# Design review: a minibinder against RuvC

The target was the Holliday junction nuclease RuvC from Microbacterium.

Target sequence: MNVLGVDPSLTCSGVAVVEWNAGSPIAAPFWDTWRARAAKPEVATVAATRRRIRVMLREILAFVPATLDLAVVEGPSFGSRTALSLADERAGLRWMLIDQLMARVVSPDRVVVVQPRSRALLATGSGKASKTQVLDTVRALVPGAHIPNHDVADAVALAAAGAHHLGLSLPYSDAQSKAHARIAWPTADAA

Starting binder sequence: SEEELREAAKEFMKAVKENDPEQSPSTQVLNAREDLKALARKLGVSAEVLNRVKEEMEKEVDAQ

Backbone model:
């Protein structure tokens, strides 16, 4: 089983991949995390912006296995003026990434978009936790992952949620379990 | 050994940085990722050590 969690951003994207053997509940899952980076251009021309997006795609996809059982992507934020000023470019990156991930998943419904508030609730049980609280809580939830910063913590929270849907046991609180259950996960038996 | 892990990580980062961003990830990139993961699992290295080695090798490749 391979599950991806990713929070695409124009400069710094967290990437988390978890692999486990569904037939061996004793074997520890293998976590691989990365912080993908692309430089902000000095002048945000159309050509420079497109190249920034293509570079970020390369940096993310290099850390993604050729086949995935599930990909969990953070959706757009609508709550900040800064977020809205770059929303078009971030939407472009997100949809180009989704397109590439649909080629790697076992079926097209295995790419799931999770809203930022849902990711925050999954990570901590609270939609209003500080960056430090998110980091500490996700590290405690997933001690086998290397989580150097908030960007990677967000990606790990998403990958963990997707893996949990596919049967990886996690020590979720009641609040985290409620948040998980509210997400429209693909059904295992839709065929 | 850690030397083997560093070499595998270096080959992976080279493959990533040589991959034209106008192209989908090459088979070389995908294979190098799997080789690095397989070696890290074989050696039993922690996620923290693996990440540190990847970061160090990325810096080396970028400094070329």
């Amino acid at each position: 089983m391979n599950v991806l969690g990713v929070d695409p951003s124009l400069t710094c994207s967290g990437v988390a991949v978890v692999e486990w053997n569904a037939g061996s509940p004793i074997a520890a899952p293998f976590w691989d995390t990365w912080r993908a980076r692309a430089a902000k251009p000095e002048v945000a021309t159309v050509a420079a912006t497109r190249r920034r997006i293509r570079v970020m795609l390369r940096e993310i996809l290099a850390f993604v296995p050729a086949t995935l059982d599930l990909a969990v992507v953070e959706g757009p934020s609508f709550g900040s003026r800064t977020a809205l000023s770059l929303a078009d470019e971030r939407a472009g990156l997100r949809w180009m990434l989704i397109d590439q991930l649909m080629a790697r998943v076992v079926s097209p419904d295995r790419v799931v978009v999770v809203q930022p508030r849902s990711r925050a609730l999954l990570a901590t049980g609270s939609g209003k936790a500080s960056k430090t609280q998110v980091l500490d809580t996700v590290r405690a939830l997933v001690p086998g992952a290397h989580i150097p910063n908030h960007d990677v913590a967000d990606a790990v929270a998403l990958a963990a949620a997707g893996a949990h849907h596919l049967g990886l046991s996690l020590p979720y609180s009641d609040a985290q379990s409620k948040a998980h259950a509210r997400i429209a996960w693909p059904t295992a038996d839709a065929a | 050994s850690e030397e083997e892990l560093r070499e595998a990580a270096k080959e992976f980062m080279k493959a990533v940085k040589e991959n034209d961003p106008e192209q989908s990830p090459s088979t070389q990139v995908l294979n190098a990722r799997e080789d690095l993961k397989a070696l890290a699992r074989k050696l039993g290295v922690s996620a923290e050590v693996l990440n540190r080695v990847k970061e160090e090798m990325e810096k080396e490749v970028d400094a070329q």

All structures and binding effects described here were computed, and none was measured.

## The target's Ala62–Phe63 patch and its charged border

Round 1 introduced Q23V and V29I. The binder's loop residue Gln23 had grazed target Arg54, and Val29 in helix 2 had rested on target Ala62. With these mutations, the predicted interaction was severely undermined. No reliable bound arrangement emerged, so the starting design remained the parent sequence. Isoleucine may have been too large for the space against Ala62, though the loop mutation could also have been responsible.

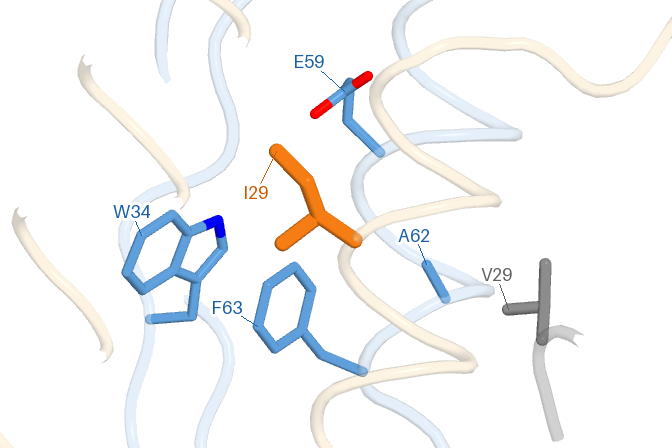
V29I laid onto the parent's pose near target Ala62 and Phe63, with the old side chain gray, the new one orange and target residues blue. In every panel, a dashed line is a polar contact in that particular model; the discussion ignores those that don't recur across predictions.

Round 2 combined R33I and E58I. Binder Arg33 in helix 2 had formed a salt bridge with target Asp32, hydrogen-bonded to the Phe63 backbone and lain along Phe63, Val64 and Pro65. Binder Glu58 in helix 3 had touched target Trp34, near the like-charged Glu59. Predicted affinity was badly compromised, and the binder had no clear placement. Losing arginine's reach and polar bonds probably outweighed any relief from charge repulsion.

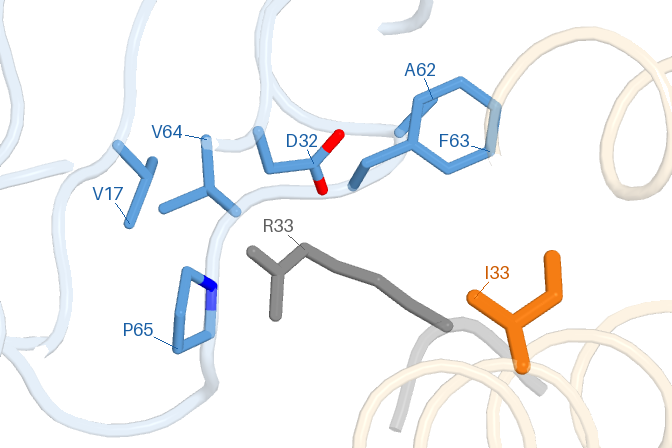
R33I with target Asp32, Phe63, Val64 and Pro65.

Round 3 tested F12L and E34F. Binder Phe12 in helix 1 had sat against target Ala62 and Phe63, while Glu34 in helix 2 had only brushed target Pro65. Modelled binding deteriorated sharply, leaving no dependable contacts to inspect. Leucine may have covered the hydrophobic patch less well than an aromatic ring, but its effect could not be separated from the added bulk at binder position 34.

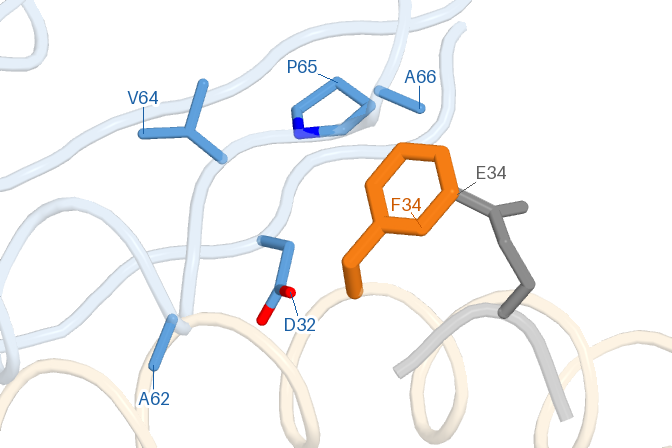
E34F laid onto the parent's pose near target Val64, Pro65 and Ala66.

Round 4 paired F12S, at the same Ala62–Phe63 contact, with K54F in helix 3. Binder Lys54 had made a salt bridge to target Asp32, a hydrogen bond to the Thr33 backbone and a contact with Trp34. Carrying both mutations, the binder was expected to attach far less firmly. Its position was unresolved, plausibly because serine offered little nonpolar surface and phenylalanine could make neither of lysine's polar bonds.

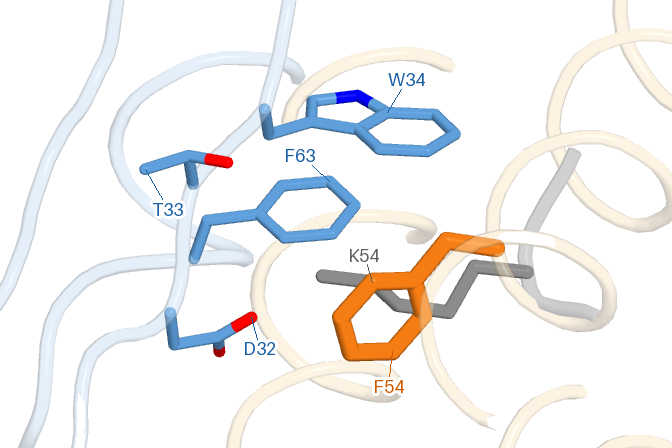
K54F laid onto the parent's pose near target Asp32, Thr33 and Trp34.

Round 5 made P21F and K54P. The binder's loop residue Pro21 had nestled against target Arg54, Val55 and Arg58, with a backbone hydrogen bond to Arg54. Binder Lys54 had held the target strand from Asp32 to Trp34. The change greatly hurt predicted binding, and no credible complex resulted. Proline likely disturbed helix 3 as well as removing a salt bridge, while the loop may have lost rigidity.

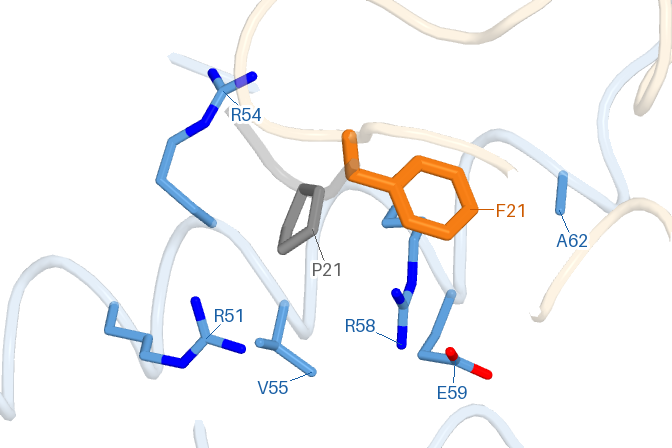
P21F laid onto the parent's pose near target Arg54, Val55 and Arg58.

Round 6 brought F12I and R33H, replacing two binder residues that had both leaned on target Phe63. Owing to this pair, the computed interaction was heavily undermined, with no trustworthy geometry. Histidine, shorter than arginine and mostly neutral, probably could not maintain the salt bridge to target Asp32, and branched isoleucine may have been a poor substitute for a flat ring.

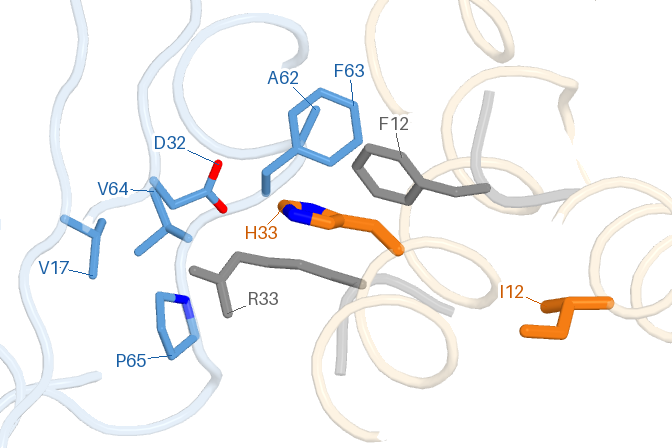
R33H and F12I with target Asp32, Ala62, Phe63 and Pro65.

Round 7 tried P21Y and V29F. Binder Pro21 had met the target helix at Arg54, Val55 and Arg58, and binder Val29 had met it at Ala62. Affinity was predicted to be severely compromised. The new contacts could not be established, but large rings in place of compact side chains may have kept the binder from seating against that helix.

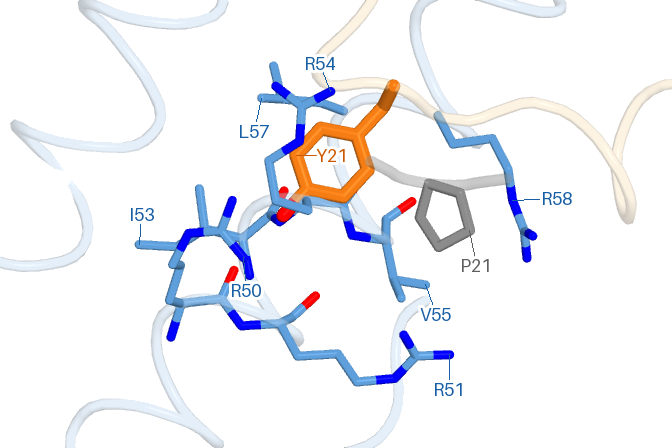
P21Y laid onto the parent's pose near target Arg54, Val55 and Arg58.

Round 8 joined V29I, facing target Ala62, with K37Q. Binder Lys37 in helix 2 had paired with target Glu19 and lain against Phe30. Computed binding deteriorated steeply, and no settled complex appeared. Glutamine lacked the charge for that salt bridge, a plausible cause, although V29I had also been present in round 1 and remained suspect.

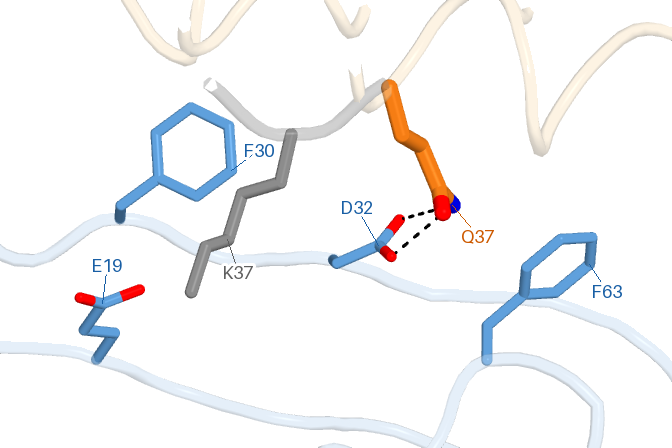
K37Q with target Glu19, Phe30 and Asp32.

## Around target Trp34 and Arg58

Round 9 introduced V16I and N51H. Binder Val16 in helix 1 had touched target Ala62, while Asn51 in helix 3 had hydrogen-bonded to the target's Thr33 backbone and contacted His146. With this pair, the binder was predicted to attach more firmly, and it became the parent sequence.

Binder Ile16 now reached target Phe63 as well as Ala62. His51 gave up the Thr33 bond but lay against target Trp34 and His146. Elsewhere, binder Gln23 gained a backbone hydrogen bond to target Arg54, and binder Arg33 lost contact with target Val64. Fuller coverage of the target's aromatic side chains was the likely benefit, though neither mutation was tested alone.

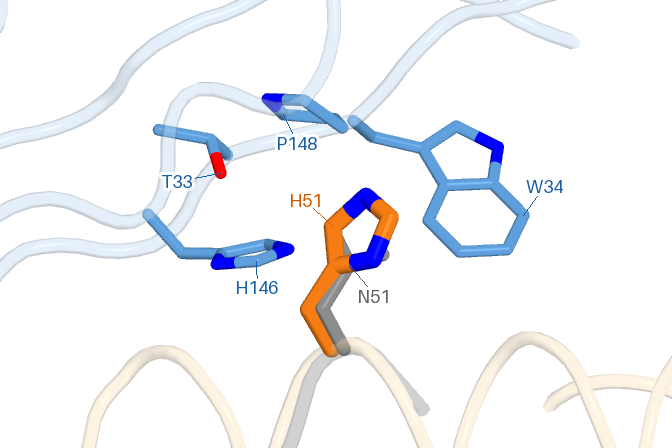
N51H with target Thr33, Trp34, His146 and Pro148.

Round 10 applied N19D and E55K to the new parent. The binder's loop residue Asn19 had contacted target Arg58 and made a backbone hydrogen bond to it, while Glu55 in helix 3 had rested on target Trp34. The change hurt modelled binding greatly and left the binder's placement uncertain. The contacts did not explain this, since an aspartate near an arginine would ordinarily look favorable.

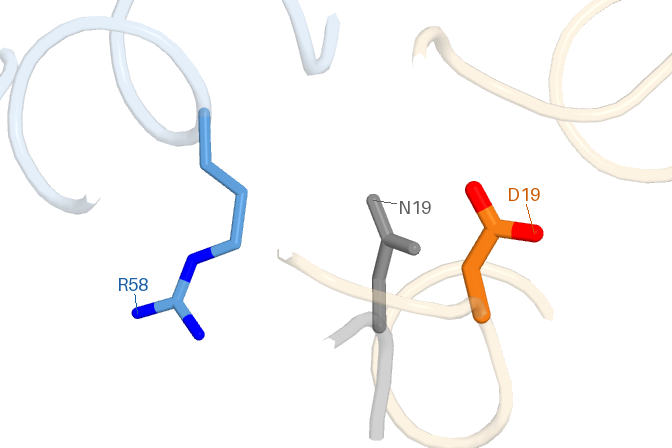
N19D with target Arg58.

Round 11 tested M13L and N19S. Binder Met13 in helix 1 had spanned target Trp34 and Phe63, and Asn19 had engaged target Arg58. The predicted interaction was essentially undisturbed, and the parent sequence was retained.

Leu13 only skimmed the two rings, while Ser19 kept the backbone bond to Arg58. Binder Glu22 took over from Gln23 in bonding to target Arg54, and new hydrogen bonds linked binder Ser24 to target Gln100 and binder His51 to the target's Thr33 backbone. These gains may have offset the looser packing.

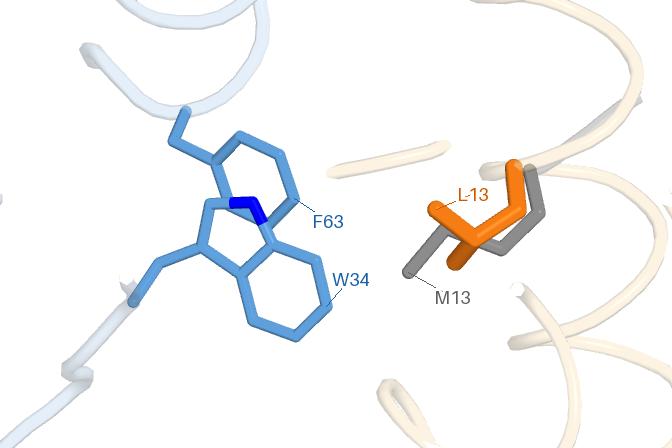
M13L with target Trp34 and Phe63.

## The target's Glu19–Phe30 surface and other flanking contacts

Round 12 made K37Y and R41M in helix 2. Binder Lys37 and Arg41 had each formed a salt bridge with target Glu19 while lying against Phe30. Predicted affinity was severely compromised, with no convincing bound structure. Both replacements offered nonpolar surface for Phe30 but no positive charge, suggesting that Glu19 needed a charged partner.

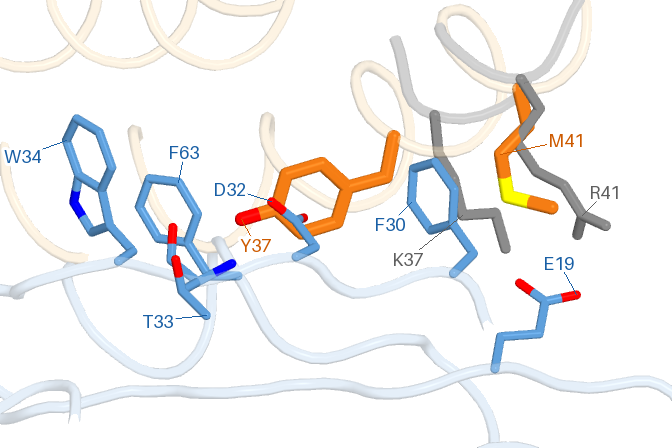
K37Y and R41M laid onto the parent's pose near target Glu19 and Phe30.

Round 13 repeated K37Y at the Glu19 contact, this time with A47L. Binder Ala47 in helix 3 had fitted against the target loop at Ala145 and His146. Modelled binding deteriorated drastically, and the interface could not be defined. The missing lysine charge may again have mattered, and leucine may have crowded a spot suited to a methyl group.

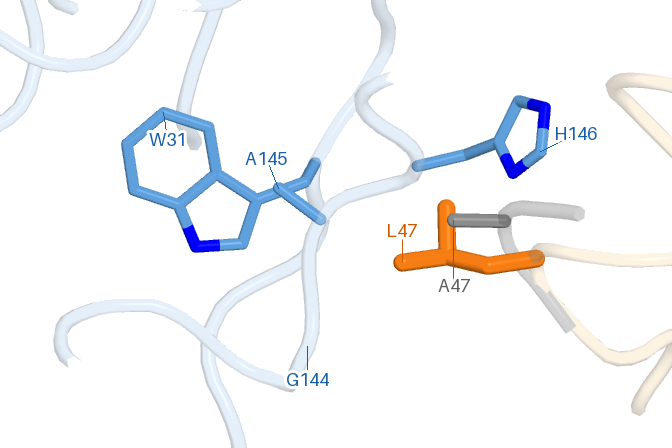
A47L laid onto the parent's pose near target Gly144, Ala145 and His146.

Round 14 combined F12I and K17Y in helix 1. Binder Phe12 had covered target Ala62 and Phe63, and Lys17 had paired with target Glu59 close to the like-charged Arg58. So mutated, the binder was expected to attach much less firmly, and it found no reliable position. Every replacement of Phe12 had now accompanied a large predicted loss, which suggested that its ring mattered, although another mutation was always present.

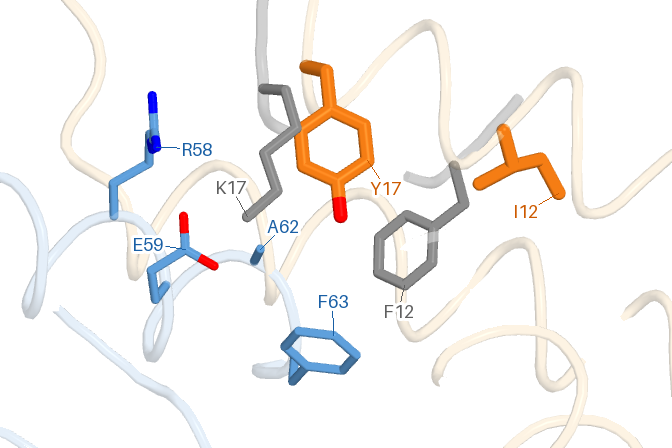
F12I and K17Y laid onto the parent's pose near target Arg58, Glu59, Ala62 and Phe63.

Round 15 tried L50F and H51Q in helix 3. Binder Leu50 had lightly touched target Phe30 and Asp32, while His51 had sat against target Trp34 and His146. The change was very damaging to predicted binding and gave no interpretable contacts. Glutamine may have forfeited the histidine's ring packing, or phenylalanine may have been too bulky beside the target strand.

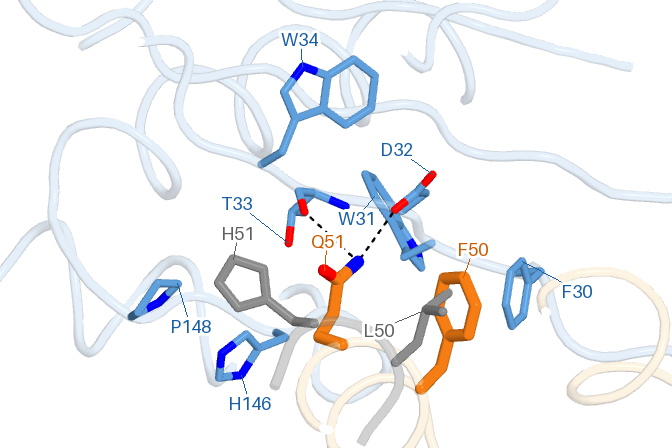
H51Q and L50F with target Phe30, Asp32, Trp34 and His146.

Round 16 placed L30F and K37W in helix 2. Binder Leu30 had made glancing contact with target Val64, Ala66 and Arg104, and Lys37 had engaged target Glu19 and Phe30. With these mutations, the computed interaction was deeply undermined, and the bound orientation was unclear. As with glutamine and tyrosine at binder position 37, the lost charge was a likely factor, perhaps compounded by crowding.

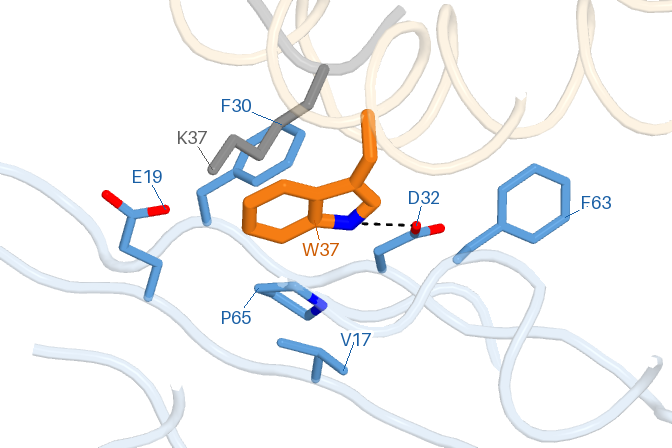
K37W with target Val17, Glu19, Phe30 and Asp32.

## The binder's loop and helix 3

Round 17 paired S24P with E55K. The binder's loop residue Ser24 had made no lasting target contact, and Glu55 had rested on target Trp34. Predicted affinity improved, and both mutations were carried forward.

Pro24 lightly brushed target Arg58 and Gln100, and Lys55 stayed on Trp34. Binder Ile16 gained a backbone hydrogen bond to target Arg58, while binder Glu22 gained one to target Arg54 and a contact with Arg51. Binder Pro21 released target Arg54 and Val55. Proline may have stiffened the loop in a shape that suited the target helix, though its contribution was not isolated. The presence of E55K here also pointed to N19D, or that particular pairing, as the problem in round 10.

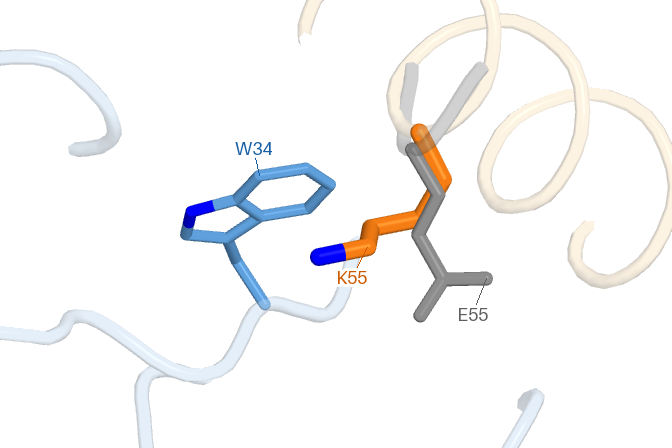
E55K with target Trp34.

## The interface as a whole

The best design came from round 17. It carried V16I, S24P, N51H and E55K, and was predicted to bind far better than the starting design.

Final binder sequence: SEEELREAAKEFMKAIKENDPEQPPSTQVLNAREDLKALARKLGVSAEVLHRVKKEMEKEVDAQ

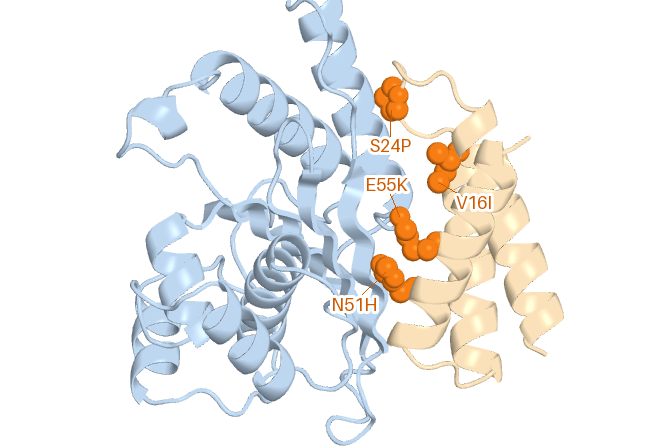
The final complex, with the target pale blue, the binder pale orange and side chains that differ from the start as orange spheres.

The predictions favored a close hydrophobic fit over target Ala62 and Phe63, supplied by the binder's aromatic Phe12, flexible Met13, branched Ile16 and compact Pro25 and Val29. Beside that patch they favored long, positive side chains, with binder Arg33 and Lys54 meeting target Asp32, and binder Lys37 and Arg41 meeting target Glu19 and Phe30. Helix 3 fared best with a ring at position 51 against target Trp34 and His146, and a small residue at 47. The preferred loop had prolines at 21 and 24, a neutral polar residue at 19, and acidic Glu22 facing target Arg50 and Arg51.

The predictions argued against removing those positive charges, replacing Phe12, putting aspartate at binder position 19, or adding bulk at binder positions 21, 29, 30, 34, 47 and 50. Because mutations always came in pairs, these warnings were best supported where losses recurred, especially at Phe12 and Lys37. The predicted gains came from modest changes in packing and loop shape that left the salt bridges to target Asp32 and Glu19 intact.